# Side-chain replacements in a nanobody against 4-hydroxy-4-methyl-2-oxoglutarate aldolase

The target is 4-hydroxy-4-methyl-2-oxoglutarate aldolase from *Pseudoclavibacter*.

Target sequence: MTEKTDDVLTADLADDRTRPLRSVSSQLRSFGGRPRAHGPVHTLQLFEDNSLLREALSQPGEGRVLVVDAGGSLRRAVMGGDLAELAARSGWAGVLIAGAVRDTVEIAHAAVHVKALGSQPVPTVKRGQGVAGEPIRFLDVEVRPGDWVASDEDGVVFLDQAPER

Starting nanobody, numbered sequentially along the chain: QVQLVESGGGLVQAGGSLRLSCAASGLTSSTYTTGWFRQAPGKEREFVAAILWTGNTYYADSVKGRFTISRDNSKNTQYLQMNSLKPEDTAVYYCAAQTKLAVGQSKYYDYWGQGTQVTVSS

Predicted complex (target, then binder):
């Protein structure tokens, strides 16, 4: 299997002192089948209700990364194997979740980058709670639609726009 | 420029039916969701129903099983079929659309019609 020739590494971005960078301090675990992702940011805020996660991931991803403030809850998983496969199929580069996932074996086989705080077998309700497309607080970082993100084995960093190459 | 025009309101006896239409112009093809809200005199505007990009539908508990929202993309028109109407359904009904994704929260709907009156008599 051929590696991508233009991977963007978070440590290399952090070494470039010419632009401001926001780094996530909290620890996230990698669950998805791809170890790295980068791209334009789309945002989602929800709490123990994955209705709008399904709706957002059903839209064409266009290489974006969905950044999800799930309130840090580990009581209910907001993403499982079906949604990870949907994310891959819809063209999302990645999904970053301040919350929990389940079906971690299935998620590991999906061709998409997934990070979350942890795993939880218990699912959410589906009552349409949440909002996509607004500024959010993702763990310790403010994140806006149209920001740019890179996520890899070393962490998650946000920029105001895509880096020049 | 986005415009929404409701039609189909009127007077109907309890137990009857009405179909509301919302004709949209100026919408882009992206992530618009559409829905209906209603406002009775002296009450706050409340969510009724929404149909999202995927075609998934959401309803207020007070109308589940009686109302059906649908969409005809070829006509840029969405419909609210209201069956088994009750006097409590009397309100001005507003069509609304949004560029953000937030079901049931009126503050996230960017575009609103002028409203159509529905009156359900005993």
């Amino acid at each position: 299997m051929t590696e991508k020739t233009d991977d963007v590494l978070t440590a290399d971005l952090a070494d470039d002192r010419t632009r401001p960078l926001r780094s996530v301090s909290s620890q996230l675990r990698s669950f998805g089948g791809r170890p790295r992702a980068h791209g334009p940011v789309h945002t989602l805020q929800l709490f123990e209700d994955n209705s709008l996660l399904r709706e957002a991931l059903s839209q064409p991803g266009e290489g974006r990364v969905l950044v999800v403030d799930a309130g840090g809850s580990l009581r209910r998983a907001v993403m499982g194997g079906d949604l990870a496969e949907l994310a891959a199929r819809s063209g999302w580069a990645g999904v970053l979740i301040a919350g929990a996932v389940r079906d971690t074996v299935e998620i590991a086989h999906a061709a998409v980058h997934v990070k979350a705080l942890g795993s939880q077998p218990v699912p959410t309700v589906k009552r349409g709670q949440g909002v996509a497309g607004e500024p959010i607080r993702f763990l310790d970082v403010e994140v806006r639609p149209g920001d740019w993100v890179a996520s890899d084995e070393d962490g998650v960093v946000f920029l105001d726009q895509a880096p020049e190459r | 420029q986005v415009q929404l025009v409701e039609s189909g309101g009127g007077l109907v006896q309890a137990g009857g039916s009405l179909r509301l239409s919302c004709a949209a112009s100026g919408l882009t093809s992206s992530t618009y969701t559409t829905g209906w809200f209603r406002q009775a005199p002296g009450k706050e505007r409340e969510f009724v129903a929404a149909i999202l990009w995927t075609g998934n539908t959401y309803y207020a508990d007070s109308v589940k099983g009686r109302f059906t929202i649908s969409r005809d993309n070829s006509k840029n028109t969405q419909y609210l079929q209201m069956n088994s109407l009750k006097p409590e359904d009397t309100a001005v009904y507003y069509c609304a659309a949004q560029t953000k994704l937030a079901v049931g929260q009126s503050k996230y709907y960017d575009y609103w019609g002028q409203g159509t009156q529905v009156t359900v008599s005993s």

Every structure here, and every gain, loss or lack of change, is computed rather than measured.

## 1. Gly104→Arg

With Gly104→Arg in the binder's CDR3, the modelled interface improves. Glycine makes no steady contact, whereas arginine hydrogen-bonds to the backbone of target Arg127, a plausible source of the gain. Binder Tyr58 also comes to rest against target Ser51. The replacement is carried forward.

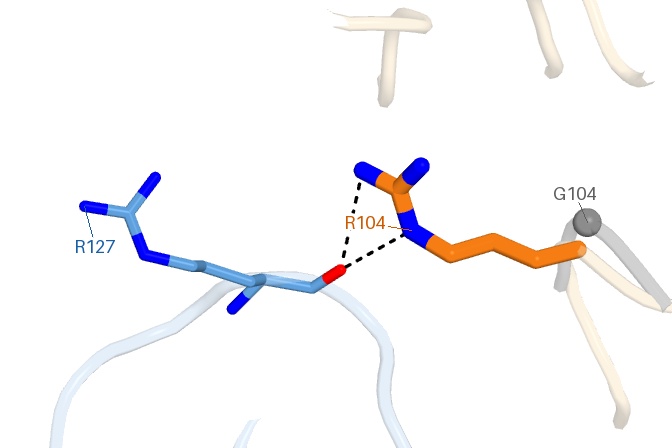
Gly104→Arg beside target Arg127, with the old side chain in gray, the new one in orange and target residues in blue. In every panel, a dashed line is a polar contact in that particular model; some don't hold up in repeat predictions, and the text doesn't count them.

## 2. Tyr58→Leu

Tyr58→Leu, in CDR2, scores below the best design so far. Tyrosine lies against target Ser51, Arg127 and Gly128 and hydrogen-bonds to Glu55. Leucine keeps only the Arg127 and Gly128 contacts, probably because it is shorter and has no hydroxyl. A new backbone hydrogen bond between binder Thr54 and target Glu55 does not compensate, and tyrosine stays.

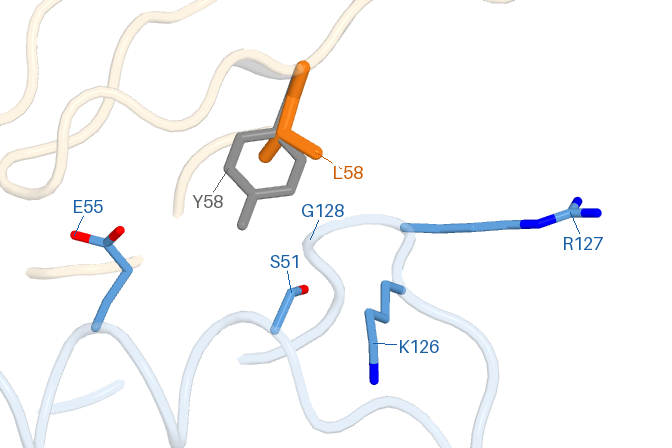
Tyr58→Leu with target Ser51, Glu55, Arg127 and Gly128.

## 3. Leu101→Phe

Leu101→Phe, in CDR3, brings a large predicted loss. Leucine nestles among target Leu52, Glu55, Ala56 and Ala132, and forms a backbone-to-backbone hydrogen bond with Ala132. With phenylalanine, the binder cannot be placed reliably. The rigid ring may be too bulky for this space, and leucine is retained.

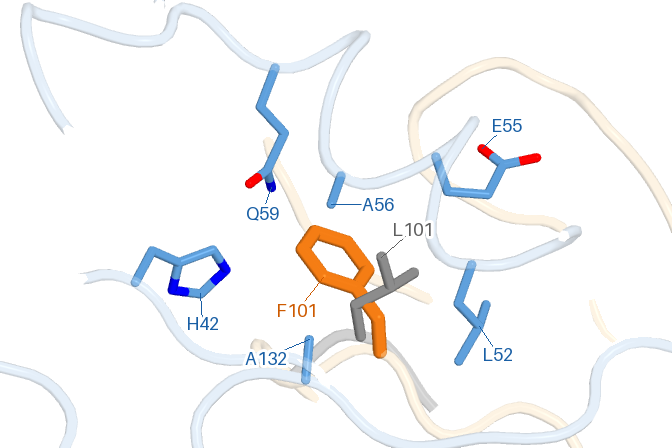
Leu101→Phe among target Leu52, Glu55, Ala56 and Ala132.

## 4. Tyr58→His

The calculation disfavors Tyr58→His. Of tyrosine's target partners, histidine keeps Gly128 but loses Ser51, Arg127 and the hydrogen bond to Glu55, although binder Val103 now settles against Gly128 too. A smaller aromatic ring apparently cannot span this surface, so the variant is set aside.

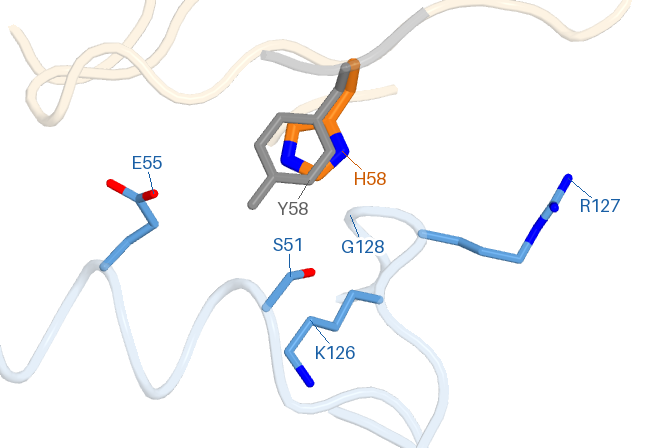
Tyr58→His with target Ser51, Glu55, Arg127 and Gly128.

## 5. Leu101→Ala

The modelled interface deteriorates sharply with Leu101→Ala, and no dependable binding position emerges. A methyl group probably leaves empty much of the space that leucine fills between target Leu52, Glu55, Ala56 and Ala132. Shrinking this side chain is thus no better tolerated than enlarging it, and leucine stays.

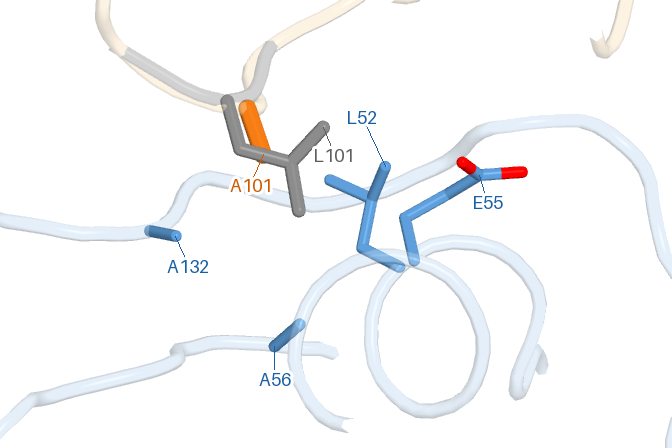
Leu101→Ala among target Leu52, Glu55, Ala56 and Ala132.

## 6. Ser30→Met

Ser30→Met, in CDR1, scores about level with the best design so far. Neither serine nor the longer, nonpolar methionine makes a lasting contact with the target, which suggests that the position lies outside the working interface. Serine is kept.

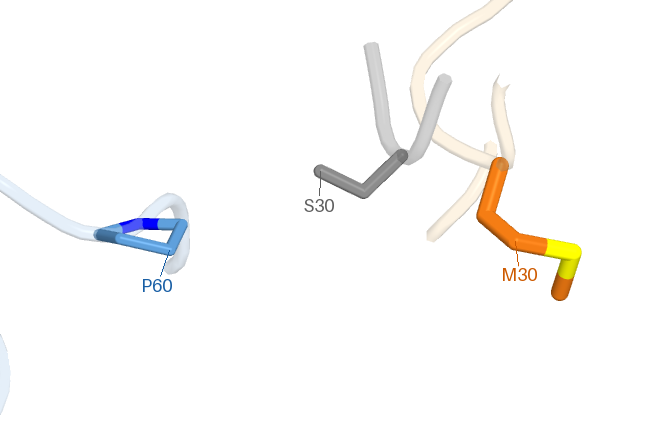
Ser30→Met with target Pro60.

## 7. Thr54→Tyr

Thr54→Tyr, in CDR2, is strongly disfavored by the calculation. The compact threonine sits against target Glu55 and hydrogen-bonds to it, while the variant has no trustworthy modelled complex. Tyrosine also offers a hydroxyl, but at the end of a large ring that probably overshoots the glutamate. Threonine remains.

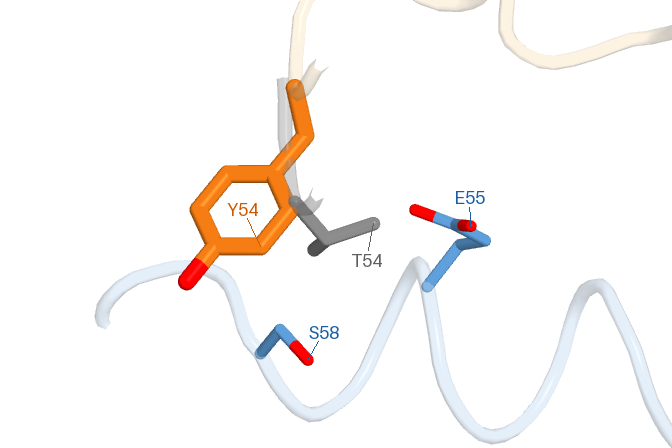
Thr54→Tyr beside target Glu55 and Ser58.

## 8. Leu101→Val

Leu101→Val gives a predicted loss. Valine preserves the contacts with target Leu52 and Ala132, including the backbone hydrogen bond, but no longer reaches Glu55 or Ala56. One carbon shorter than leucine, it seems to fill the site only partly and is not adopted.

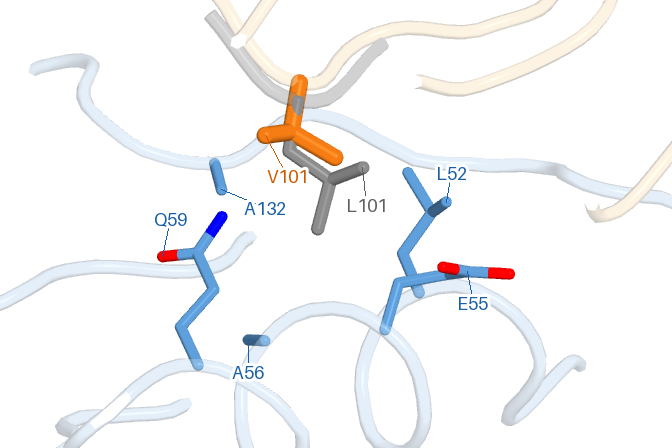
Leu101→Val among target Leu52, Glu55, Ala56 and Ala132.

## 9. Ala102→Arg

Ala102→Arg, in CDR3, scores far below the best design so far. Alanine rests against target Val131, whereas the arginine variant's placement is too uncertain to assign contacts. A long, charged side chain is probably hard to accommodate against this nonpolar neighbor, and alanine stays.

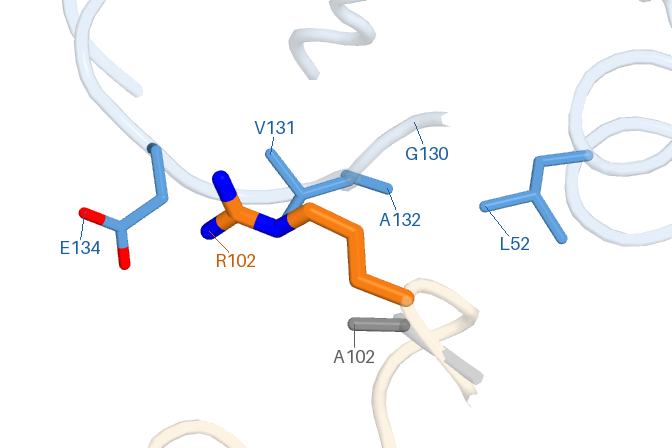
Ala102→Arg laid onto the earlier design's pose, near target Gly130, Val131 and Ala132.

## 10. Arg104→Gln

Arg104→Gln leaves the modelled interface about as good as before. Glutamine keeps the hydrogen bond to the backbone of target Arg127, and both it and binder Val103 lie against Gly128. This suggests that hydrogen bonding matters more here than positive charge. With no gain, arginine is retained.

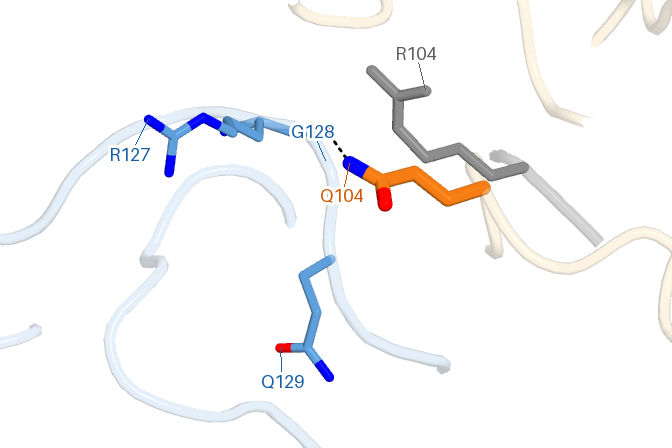
Arg104→Gln beside target Arg127, Gly128 and Gln129.

## 11. Val103→Asn

A large predicted loss follows Val103→Asn in CDR3, and the binder finds no convincing position. Valine only grazes target Leu52 and Gly128, so its contacts hardly explain the size of the effect. The branched, nonpolar side chain may help shape the loop, and it is kept.

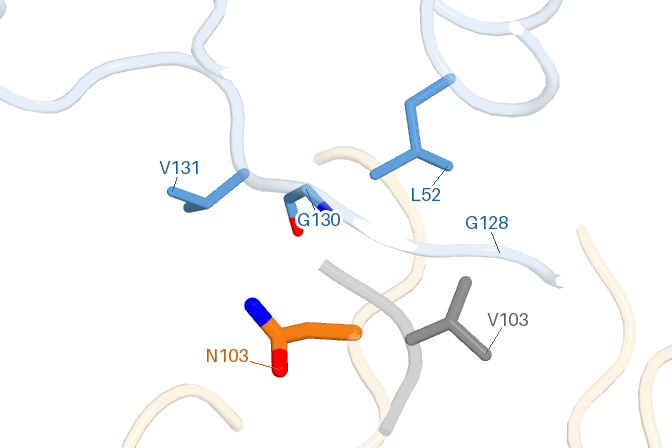
Val103→Asn laid onto the earlier design's pose, near target Leu52 and Gly128.

## 12. Tyr32→Arg

The calculation favors Tyr32→Arg in CDR1. Tyrosine has no steady target partner, while arginine hydrogen-bonds to target Gln59. Its long, flexible side chain ends in hydrogen-bond donors suited to a glutamine amide, which may account for the gain. The variant becomes the best design so far.

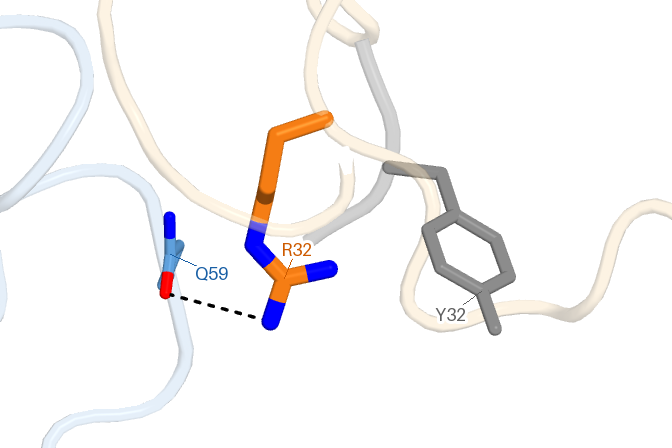
Tyr32→Arg beside target Gln59.

## 13. Gln98→Ser

Gln98→Ser, in CDR3, scores above the best design so far. Neither residue steadily touches the target, and target Glu55 even loses its packing with binder Asn56 and its hydrogen bond with binder Tyr58. The contacts do not explain the gain, though a smaller side chain might let the loop settle differently. Serine joins Arg32 and Arg104 in the design.

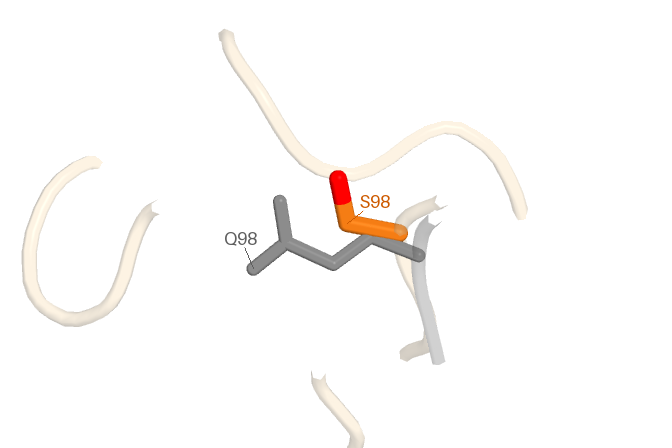
Gln98→Ser, with no target residue close enough to be drawn.

## 14. Leu101→Val

When Leu101→Val is made alongside Arg32 and Ser98, the modelled interface deteriorates. Valine keeps target Glu55 and Ala132, including the backbone hydrogen bond, but trades Ala56 for Leu52. Binder Asn56 and Tyr58 recover their lost Glu55 contacts and binder Lys100 meets target Val131, while binder Arg104 no longer lies against target Arg127.

Both valine variants lose Ala56, suggesting that leucine's reach matters more than the contacts gained elsewhere. Leucine stays.

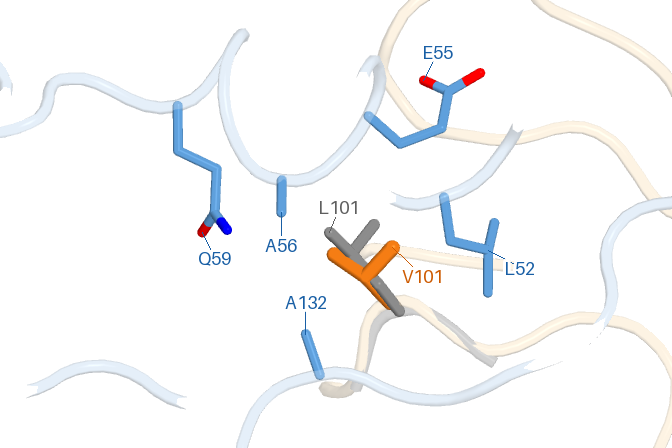
Leu101→Val with target Leu52, Glu55, Ala56 and Ala132.

## 15. Tyr58→Met

Tyr58→Met produces a large predicted loss, leaving the binder without a well-defined position. In the best design so far, tyrosine covers target Ser51, Arg127 and Gly128 but no longer hydrogen-bonds to Glu55. Its value therefore seems to lie largely in the broad ring, which flexible methionine cannot mimic. The replacement is dropped.

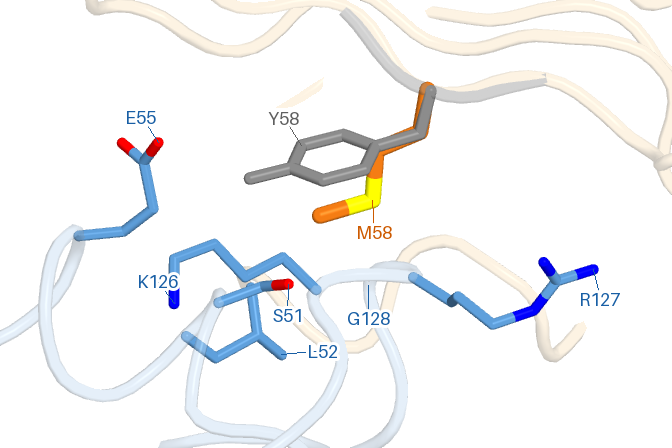
Tyr58→Met laid onto the earlier design's pose, near target Ser51, Arg127 and Gly128.

## 16. Tyr58→Ile

Tyr58→Ile is heavily disfavored by the calculation, and its modelled complex is unreliable. Short and branched, isoleucine probably cannot cover target Ser51, Arg127 and Gly128 as tyrosine does. Like the leucine, histidine and methionine variants, it points to a need for a large, flat side chain. Tyrosine is retained.

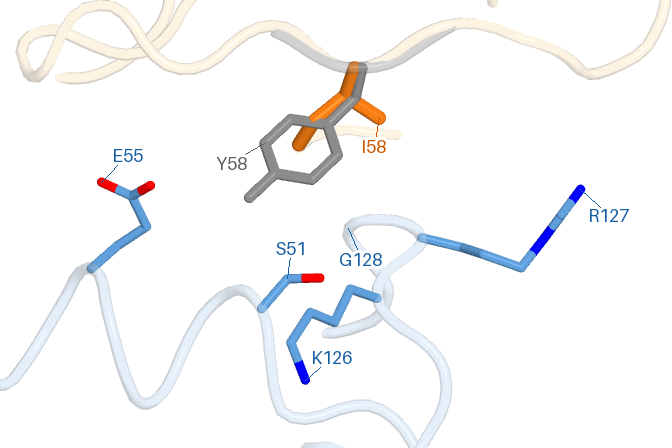
Tyr58→Ile laid onto the earlier design's pose, near target Ser51, Arg127 and Gly128.

## The final design and what the target prefers

The best design overall is variant 13, carrying Tyr32→Arg + Gln98→Ser + Gly104→Arg. It scores far above the starting nanobody, and its interface is predicted with moderate confidence.

Final sequence: QVQLVESGGGLVQAGGSLRLSCAASGLTSSTRTTGWFRQAPGKEREFVAAILWTGNTYYADSVKGRFTISRDNSKNTQYLQMNSLKPEDTAVYYCAASTKLAVRQSKYYDYWGQGTQVTVSS

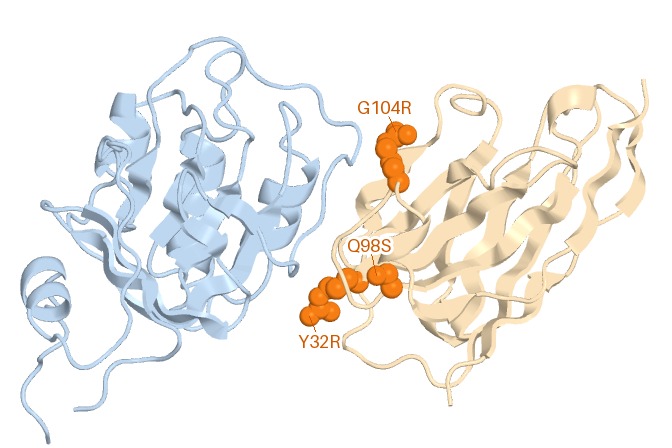
The final complex, with the target in pale blue, the binder in pale orange and side chains that differ from the start as orange spheres.

The predictions favor a closely fitted core. Binder position 101 needs leucine's size and shape to reach target Glu55, Ala56 and Ala132 while its backbone bonds to Ala132. Position 58 prefers tyrosine's ring across target Ser51, Arg127 and Gly128. A compact threonine at binder position 54 hydrogen-bonds to target Glu55, as does binder Asn56. Small, nonpolar binder Ala102 and Val103 suit target Val131 and Gly128, respectively.

Around this core, the predictions favor long hydrogen-bonding side chains: arginine at binder position 32 for target Gln59, and arginine or glutamine at 104 for the backbone of target Arg127. Serine at 98 helps without direct contact. The model also shows salt bridges from binder Lys100 to target Glu134 and from framework Asp61 to target Arg127, and packing by binder Leu52, Trp53 and Tyr108, though no variant tests these.

The changes to avoid, according to the calculation, are bulk at binder positions 54 and 102, a larger or smaller residue at 101, a polar amide at 103, and a smaller ring or nonaromatic side chain at 58.